Designing a nanobody against a MarR family regulator

The target is a MarR family DNA-binding transcriptional regulator from Actinomycetes.

Target sequence: MPGYVIRRLQQAYSSAWLRYVGPDLTGPQFAVMLAIRLHPGVEQGSLAKAAALDRSTMAGVVKRLETRELILRVQPPEDGRKRLLYLTDTGIDLLAEVDLKARQLDDLLRESLDPVASRQHLNERADVWESLTAE

Starting nanobody, numbered sequentially: EVQLVESGGGLVQAGGSLRLSCAASGFTTSKYKVYWYRQAPGKEREWVAAITSSGHSAYADSVKGRFTISRDNSKNTVYLQMNSLKPEDTAVYYCNVEITIGGDGYEEYWGQGTQVTVSS

Co-folded model of the target and the binder:
């Protein structure tokens, strides 16, 4: 049952994250902050794809990160409905600390995986499954 | 009445420094996010820097490492320290505050702006 295996894998990854990376950022919060670092000043909806989050989850994560003052929302004067996202200096520092630990976890997981089960292989499976609901 | 008054602009040679001030009245700057924007002639107004209510800062890439935003709560004033100025920094600089009015609603207030001119 693919659904059961996916849930089991997700739970195992979340547990490994908490144990090896810690509670300062959740996986989704880290993904959003990393996406902002790579694409500063990009509109929130456009960043959801980069963070692999749906729009509702993205909005919730952004609100929590803003409340923690790790990110800032900037509205361009030409369109006050746009929300451009930037990291604060505190957000940059926290992201750098968490990123070091996340890389260590990635190395640990890579050592435990068959080389054939690479990141590329997982991405290819995600692409196939996403195509089932593509419009 | 909410008011923002910018000052400290002027003419400076490339590589020089200026400090802009945004004096606030009618609200407490430490409760809200305060932004600096700039507008060069014939261009759209662009964001420069911001300071959060807790004093955390963010910067546009074009000014990061050269500009520093800060706040003096005793004077209810936000500053923009501008170092290593370049001719492309020439603009009118504005401060701006978003004051939350409930839910996701807010009101925007702008100062009148202060001119910064950087000569080659």
């Amino acid at each position: 049952m693919p659904g059961y295996v996916i849930r089991r894998l997700q739970q195992a990854y979340s547990s490994a994250w908490l144990r090896y990376v810690g509670p300062d950022l959740t996986g989704p919060q880290f993904a959003v902050m990393l996406a902002i670092r790579l694409h500063p000043g990009v509109e929130q909806g456009s960043l959801a794809k980069a963070a692999a989050l749906d729009r509702s989850t993205m909005a919730g994560v952004v609100k929590r990160l803003e409340t923690r003052e790790l990110i800032l929302r900037v509205q361009p004067p030409e369109d006050g409905r746009k929300r451009l996202l930037y990291l604060t200096d505190t957000g940059i520092d926290l992201l750098a600390e968490v990123d070091l630990k996340a890389r260590q976890l990635d190395d640990l997981l890579r050592e435990s995986l068959d080389p054939v089960a690479s990141r590329q292989h997982l991405n290819e499976r995600a692409d196939v499954w996403e195509s089932l609901t593509a419009e | 009445e909410v008011q923002l008054v910018e000052s400290g602009g002027g003419l400076v040679q490339a590589g020089g420094s200026l400090r802009l001030s945004c004096a606030a009245s009618g609200f407490t700057t430490s409760k809200y996010k305060v932004y600096w924007y700039r507008q060069a002639p014939g261009k759209e107004r662009e964001w420069v820097a911001a300071i959060t209510s807790s004093g955390h800062s963010a910067y546009a890439d074009s000014v990061k490492g050269r500009f520093t935003i800060s706040r003096d709560n005793s004077k209810n004033t936000v500053y923009l320290q501008m170092n290593s100025l370049k001719p492309e920094d020439t603009a009118v600089y504005y401060c701006n505050v978003e004051i939350t009015i409930g839910g996701d609603g807010y009101e925007e207030y702008w100062g009148q702006g202060t001119q910064v001119t950087v000569s080659s």

Every structure here, and every gain, loss or tie in binding, is computed rather than measured.

The first round tries S57G in the nanobody's CDR2, where Ser57 hydrogen-bonds to the target's Asp89 through both backbone and side chain. Predicted binding is improved, making this the current lead. Glycine keeps the backbone bonds, and the binder's Glu98 gains a hydrogen bond to target Gln75. The hydroxyl seems dispensable, perhaps because glycine lets the backbone settle more comfortably.

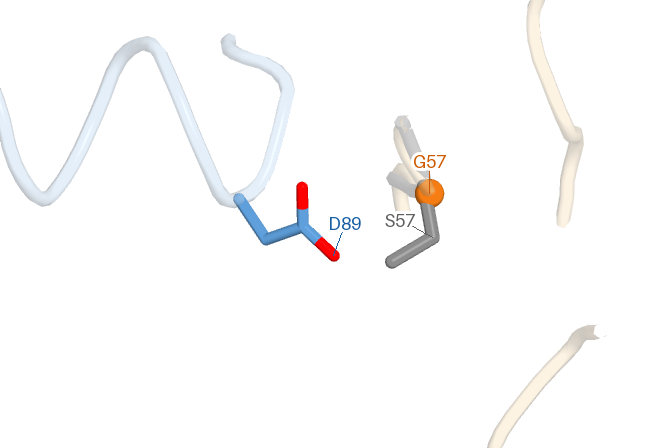
S57G beside target Asp89, with the old side chain in gray, the new in orange and target residues in blue. The close-ups each come from a single predicted structure, whose polar contacts are dashed; only those that persist from model to model count as bonds in the text.

Next comes Y35T in CDR1. Tyr35 hydrogen-bonds to the backbone of target Arg73 and rests against Val74. The substitution is predicted to diminish binding sharply, and no reliable binding arrangement emerges. Threonine also has a hydroxyl, but is probably too short to reach that target strand or replace the ring's packing.

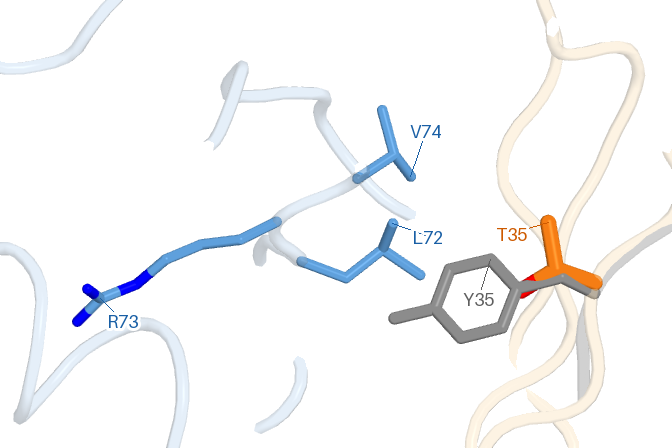
Y35T with target Leu72, Arg73 and Val74.

G55Y+G57T replaces two CDR2 glycines: Gly55 grazes target Glu69, while Gly57 holds Asp89 through its backbone. This is a much poorer predicted binder. Thr57 still bonds to Asp89, but Tyr55 finds no lasting partner, and the binder's His56 loses contacts with target Thr88 and Thr90. The added bulk may distort the loop, though either substitution could be responsible.

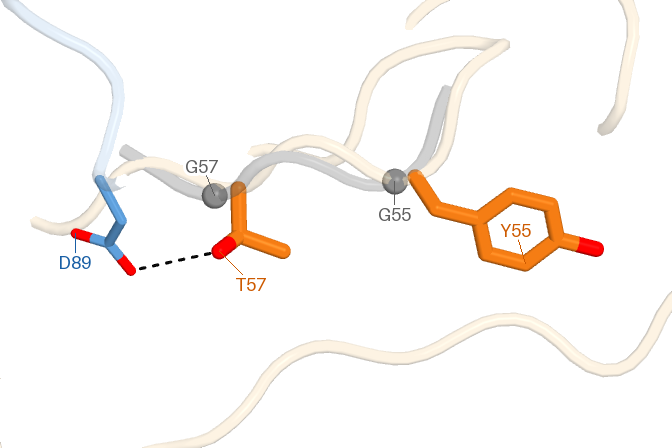
G55Y+G57T near target Asp89.

K33Y+S54H+G55R+E98T spans all three CDRs. Lys33 forms a salt bridge with target Glu66 and leans on Leu72, Ser54 hydrogen-bonds to Glu69, Gly55 skims it, and Glu98 bonds to Gln75. Predicted binding is greatly reduced, and the complex cannot be modelled with confidence. Losing the lysine's charge is one plausible cause among several.

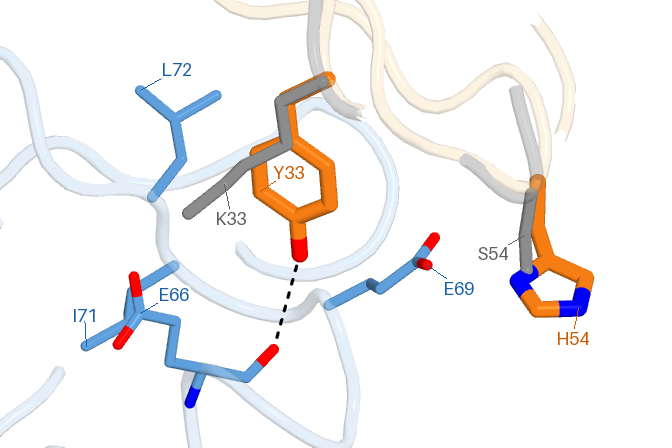
K33Y and S54H with target Glu66, Glu69, Ile71 and Leu72.

In S54G+A58Q+E98K+E108K, the outgoing Ser54 bonds to target Glu69, Ala58 sits against Leu72, Glu98 bonds to Gln75, and Glu108 brushes that same glutamine. The set is predicted to impair binding severely, leaving the docking uncertain. Glutamine may crowd the space that alanine fits, or the charge reversals in CDR3 may be to blame.

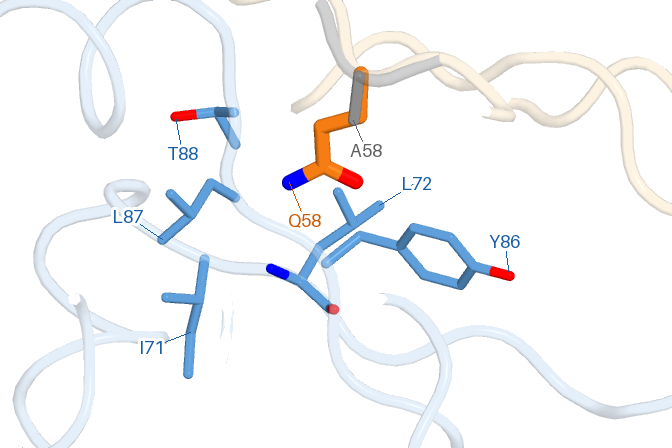
A58Q, overlaid on the current lead's pose, with target Ile71, Leu72, Tyr86, Leu87 and Thr88.

The next round is K33R+G57L+E98D+Y106K. It alters Lys33's salt bridge to target Glu66, Gly57's backbone link to Asp89, and the hydrogen bonds from Glu98 and Tyr106 to Gln75. Predicted binding is reduced. Arg33 and Leu57 preserve the old contacts, but both bonds to Gln75 disappear. Lys106 also lands near target Arg83, where like charges may repel.

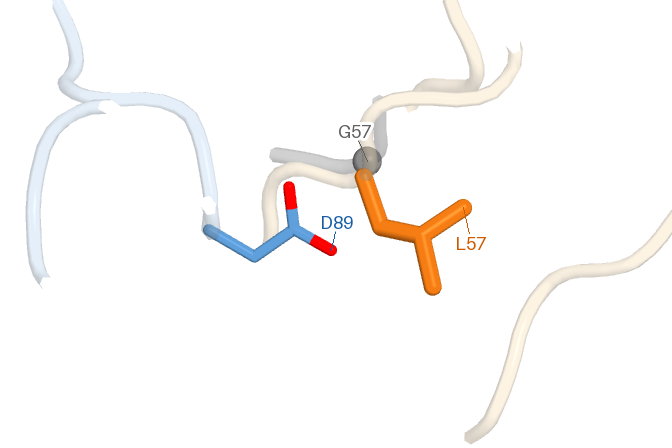
G57L beside target Asp89.

With K33V+S53K+H56R+E108L, the residues at stake are Lys33, paired with target Glu66; Ser53, bonded to Glu69; His56, which nestles against Glu69, Thr88 and Thr90; and Glu108, on the fringe of Gln75. The result is a poorer predicted binder. Val33 cannot form the salt bridge, Lys53 hardly meets Glu69, and Arg56 holds only Thr90. Adding positive charge near an acidic patch apparently does not make up for lost contacts.

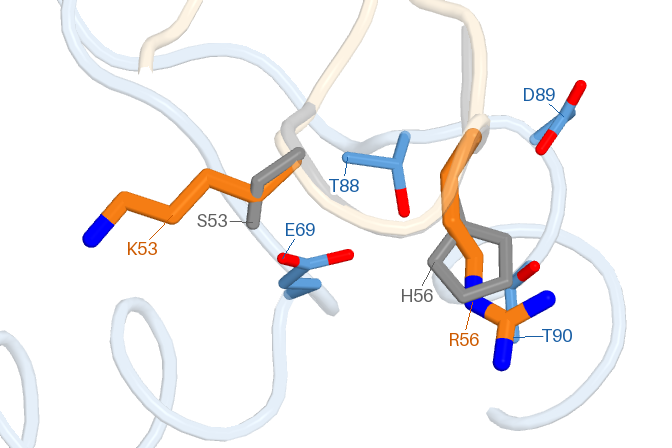
H56R and S53K with target Glu69, Thr88, Asp89 and Thr90.

S54T adds a methyl group to a serine whose backbone and hydroxyl both bond to target Glu69. This is predicted to diminish binding. Threonine keeps those bonds and adds packing against the glutamate, so the contacts do not explain the loss.

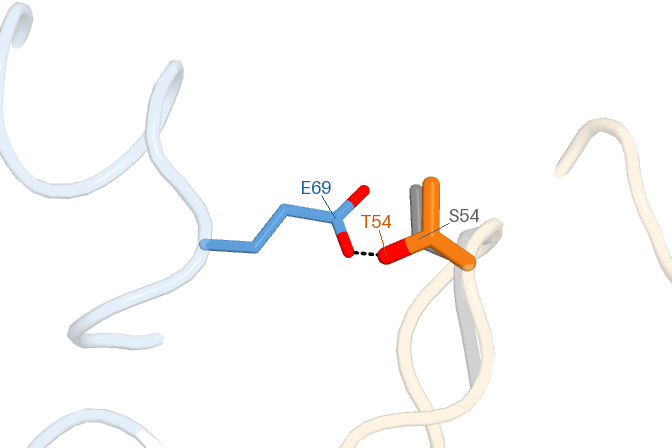
S54T beside target Glu69.

S53T+G57E+Y59M+Y106F changes Ser53, bonded to target Glu69; Gly57, bonded to Asp89; Tyr59, lightly touching Tyr86; and Tyr106, bonded to Gln75. Predicted binding is reduced. Thr53 retains its bond, but Glu57 puts a negative charge beside Asp89, and both Phe106 and the binder's Glu98 are left without a bond to Gln75. Repulsion may contribute, though nothing here isolates it.

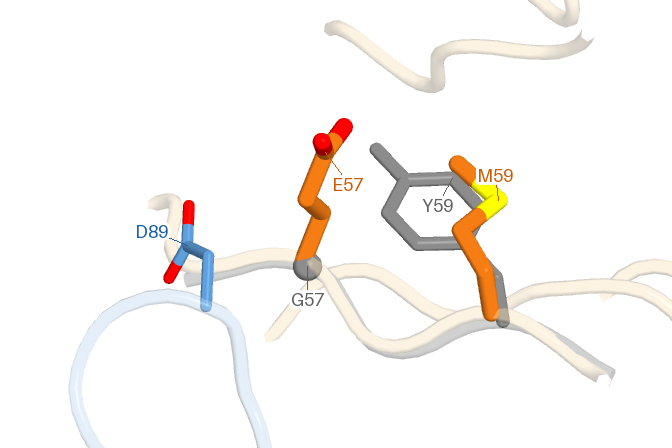
G57E and Y59M near target Asp89.

K33Y now appears alone, replacing the lysine that pairs with target Glu66 and lies against Leu72. It is predicted to impair binding heavily, with no dependable model of the complex. This substitution could therefore account for the earlier K33Y combination's result by itself. Valine here also lost the salt bridge, in a set that fared less badly, so the ring's bulk may compound the missing charge.

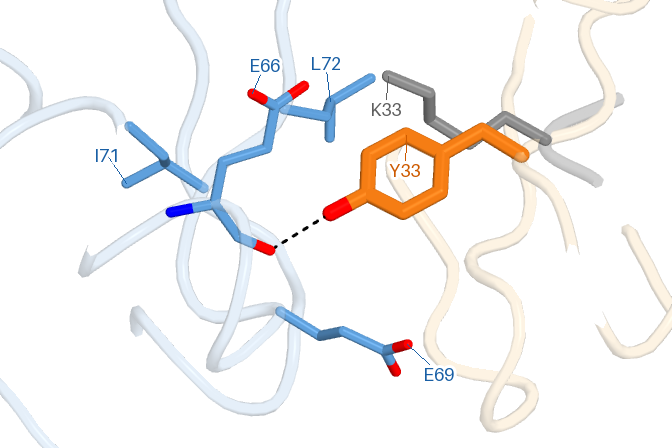
K33Y with target Glu66, Glu69, Ile71 and Leu72.

S54M+G55D revisits Ser54, hydrogen-bonded to target Glu69, and Gly55, which only grazes it. The pair makes a poorer predicted binder. Met54 keeps the backbone bond and trades the hydroxyl's bond for packing, while Asp55 makes no stable contact. Aspartate may be unwelcome near the glutamate, or the turn may need glycine's flexibility.

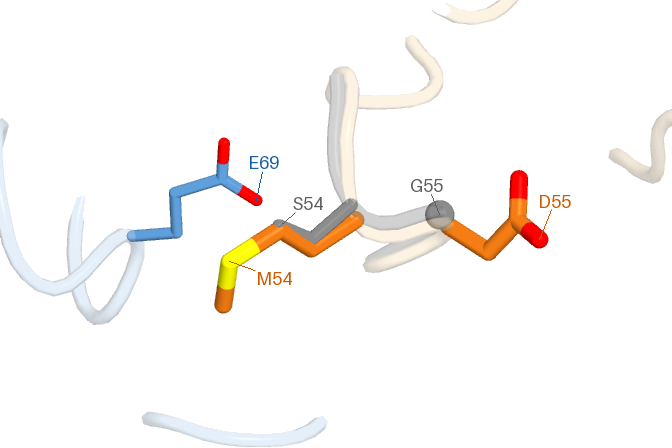
S54M+G55D near target Glu69.

S54G+E108Q removes the serine side chain that bonds to target Glu69 and neutralizes a CDR3 glutamate at the edge of Gln75. Predicted binding is improved, and this becomes the current lead. Gly54 keeps the backbone bond, Gln108 stays peripheral, and the binder's Glu98 lets go of Gln75. No new contact explains the gain, which might reflect an easier turn or less negative charge. S54G's earlier company now looks the likelier cause of that set's drop.

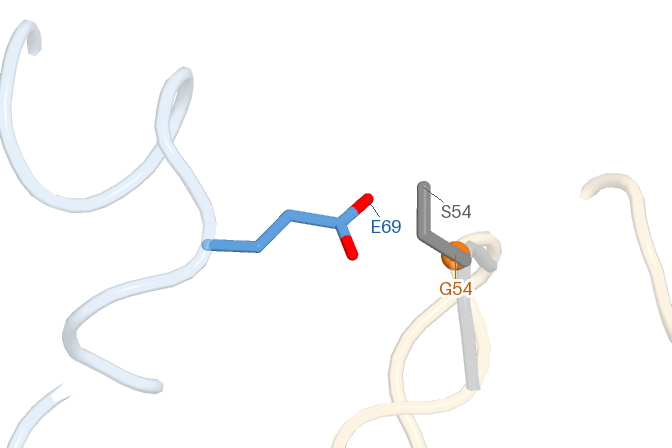
S54G beside target Glu69.

G57R+Q108S replaces Gly57, with its backbone hold on target Asp89, and Gln108, only just in reach of Gln75. Predicted binding is essentially unchanged, so the current lead stays. Arg57 keeps the backbone bonds and adds a salt bridge to Asp89, while Ser108 loses touch with the target. Exposed salt bridges often yield little, since both charges must shed water to pair.

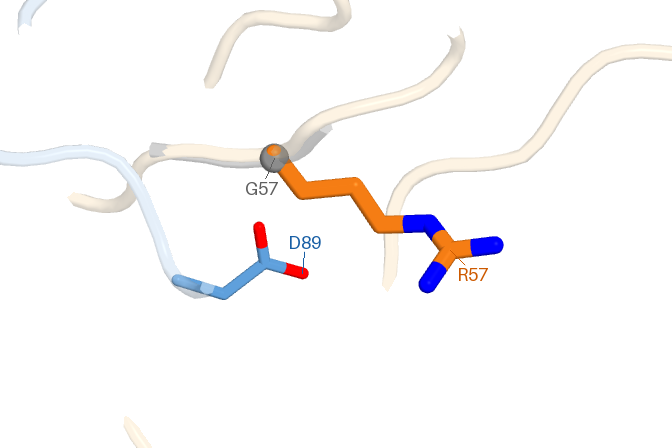
G57R beside target Asp89.

S53P+H56S+T100P+Y106F touches CDR2 and CDR3. Ser53 bonds to target Glu69, His56 lies against Glu69, Thr88 and Thr90, Thr100 has no regular partner, and Tyr106 bonds to Gln75. The combination is predicted to boost binding and becomes the current lead. Ser56 hydrogen-bonds to target Thr88 and Thr90 and to the backbone of Asp89 and Thr90, while the binder's Trp47 and Ala58 gain packing on Leu72. Pro53, Pro100 and Phe106 make little or no contact. The small serine may seat the loop closer, and the prolines may stiffen the loops, but the credit cannot be divided.

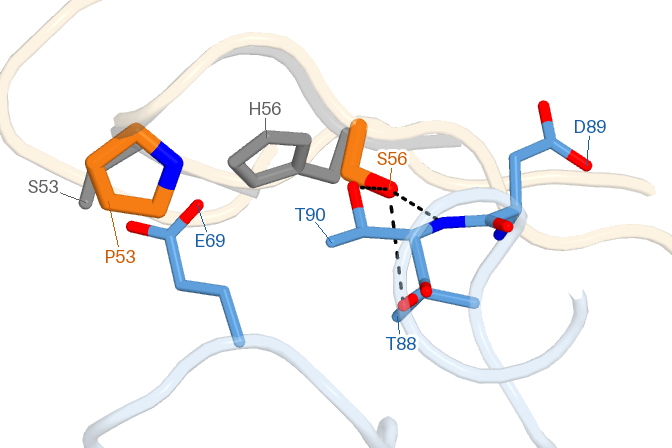
H56S and S53P with target Glu69, Thr88, Asp89 and Thr90.

G54T puts a side chain back where glycine bonds to target Glu69 through its backbone alone. Predicted binding is about the same, and the current lead is kept. Threonine adds a hydrogen bond and packing against Glu69, yet, as with S54T, the extra contact brings no predicted benefit.

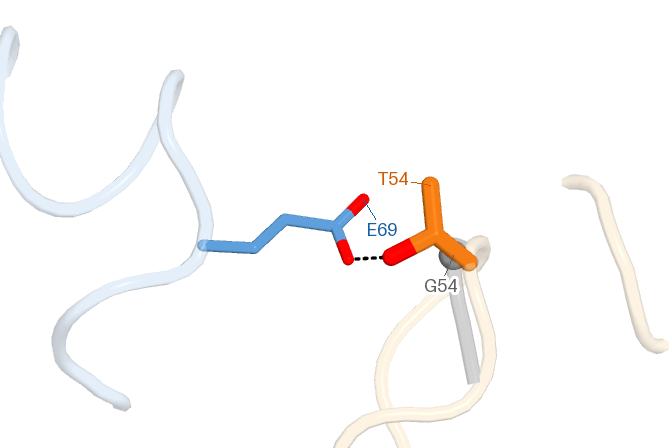
G54T beside target Glu69.

The best design overall is thus S53P+S54G+H56S+S57G+T100P+Y106F+E108Q, a far better predicted binder than the start, with a confidently modelled interface.

Its sequence: EVQLVESGGGLVQAGGSLRLSCAASGFTTSKYKVYWYRQAPGKEREWVAAITPGGSGAYADSVKGRFTISRDNSKNTVYLQMNSLKPEDTAVYYCNVEIPIGGDGFEQYWGQGTQVTVSS

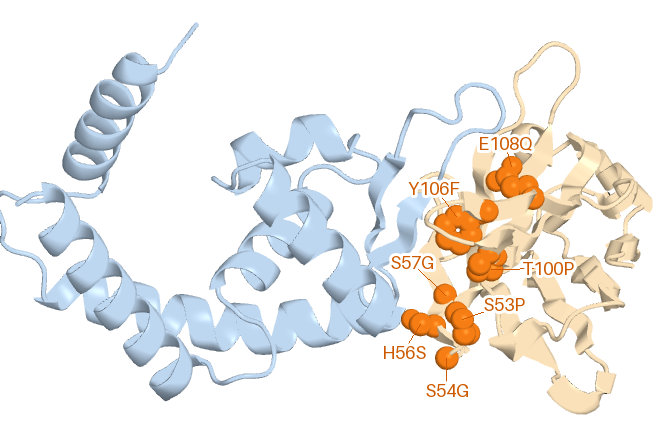
The final complex, with the target in pale blue, the binder in pale orange and side chains that differ from the start as orange spheres.

Against this target, the predictions favor keeping the binder's Lys33 paired with target Glu66, and Tyr35 reaching the backbone of Arg73. Around them, the binder's Trp47, Ala50 and Ala58 cover target Leu72, with Trp47 extending to Val74 and Tyr86. Framework Tyr37, Arg45 and Trp110 meet target Pro77, and Glu98 ends up in a salt bridge with Arg73, though most of these supporting positions were never varied.

In CDR2, the predictions favor small residues and backbone bonding: Thr52 and Gly54 at target Glu69, Ser56 at Thr88 and Thr90, and Gly57 at Asp89. Larger side chains at binder positions 54 and 57 at best break even. The clearest substitutions to avoid are tyrosine at 33 and threonine at 35. On weaker evidence from combined substitutions, the predictions also discourage replacing Gly55, enlarging Ala58, and placing like charges beside target Asp89 or Arg83.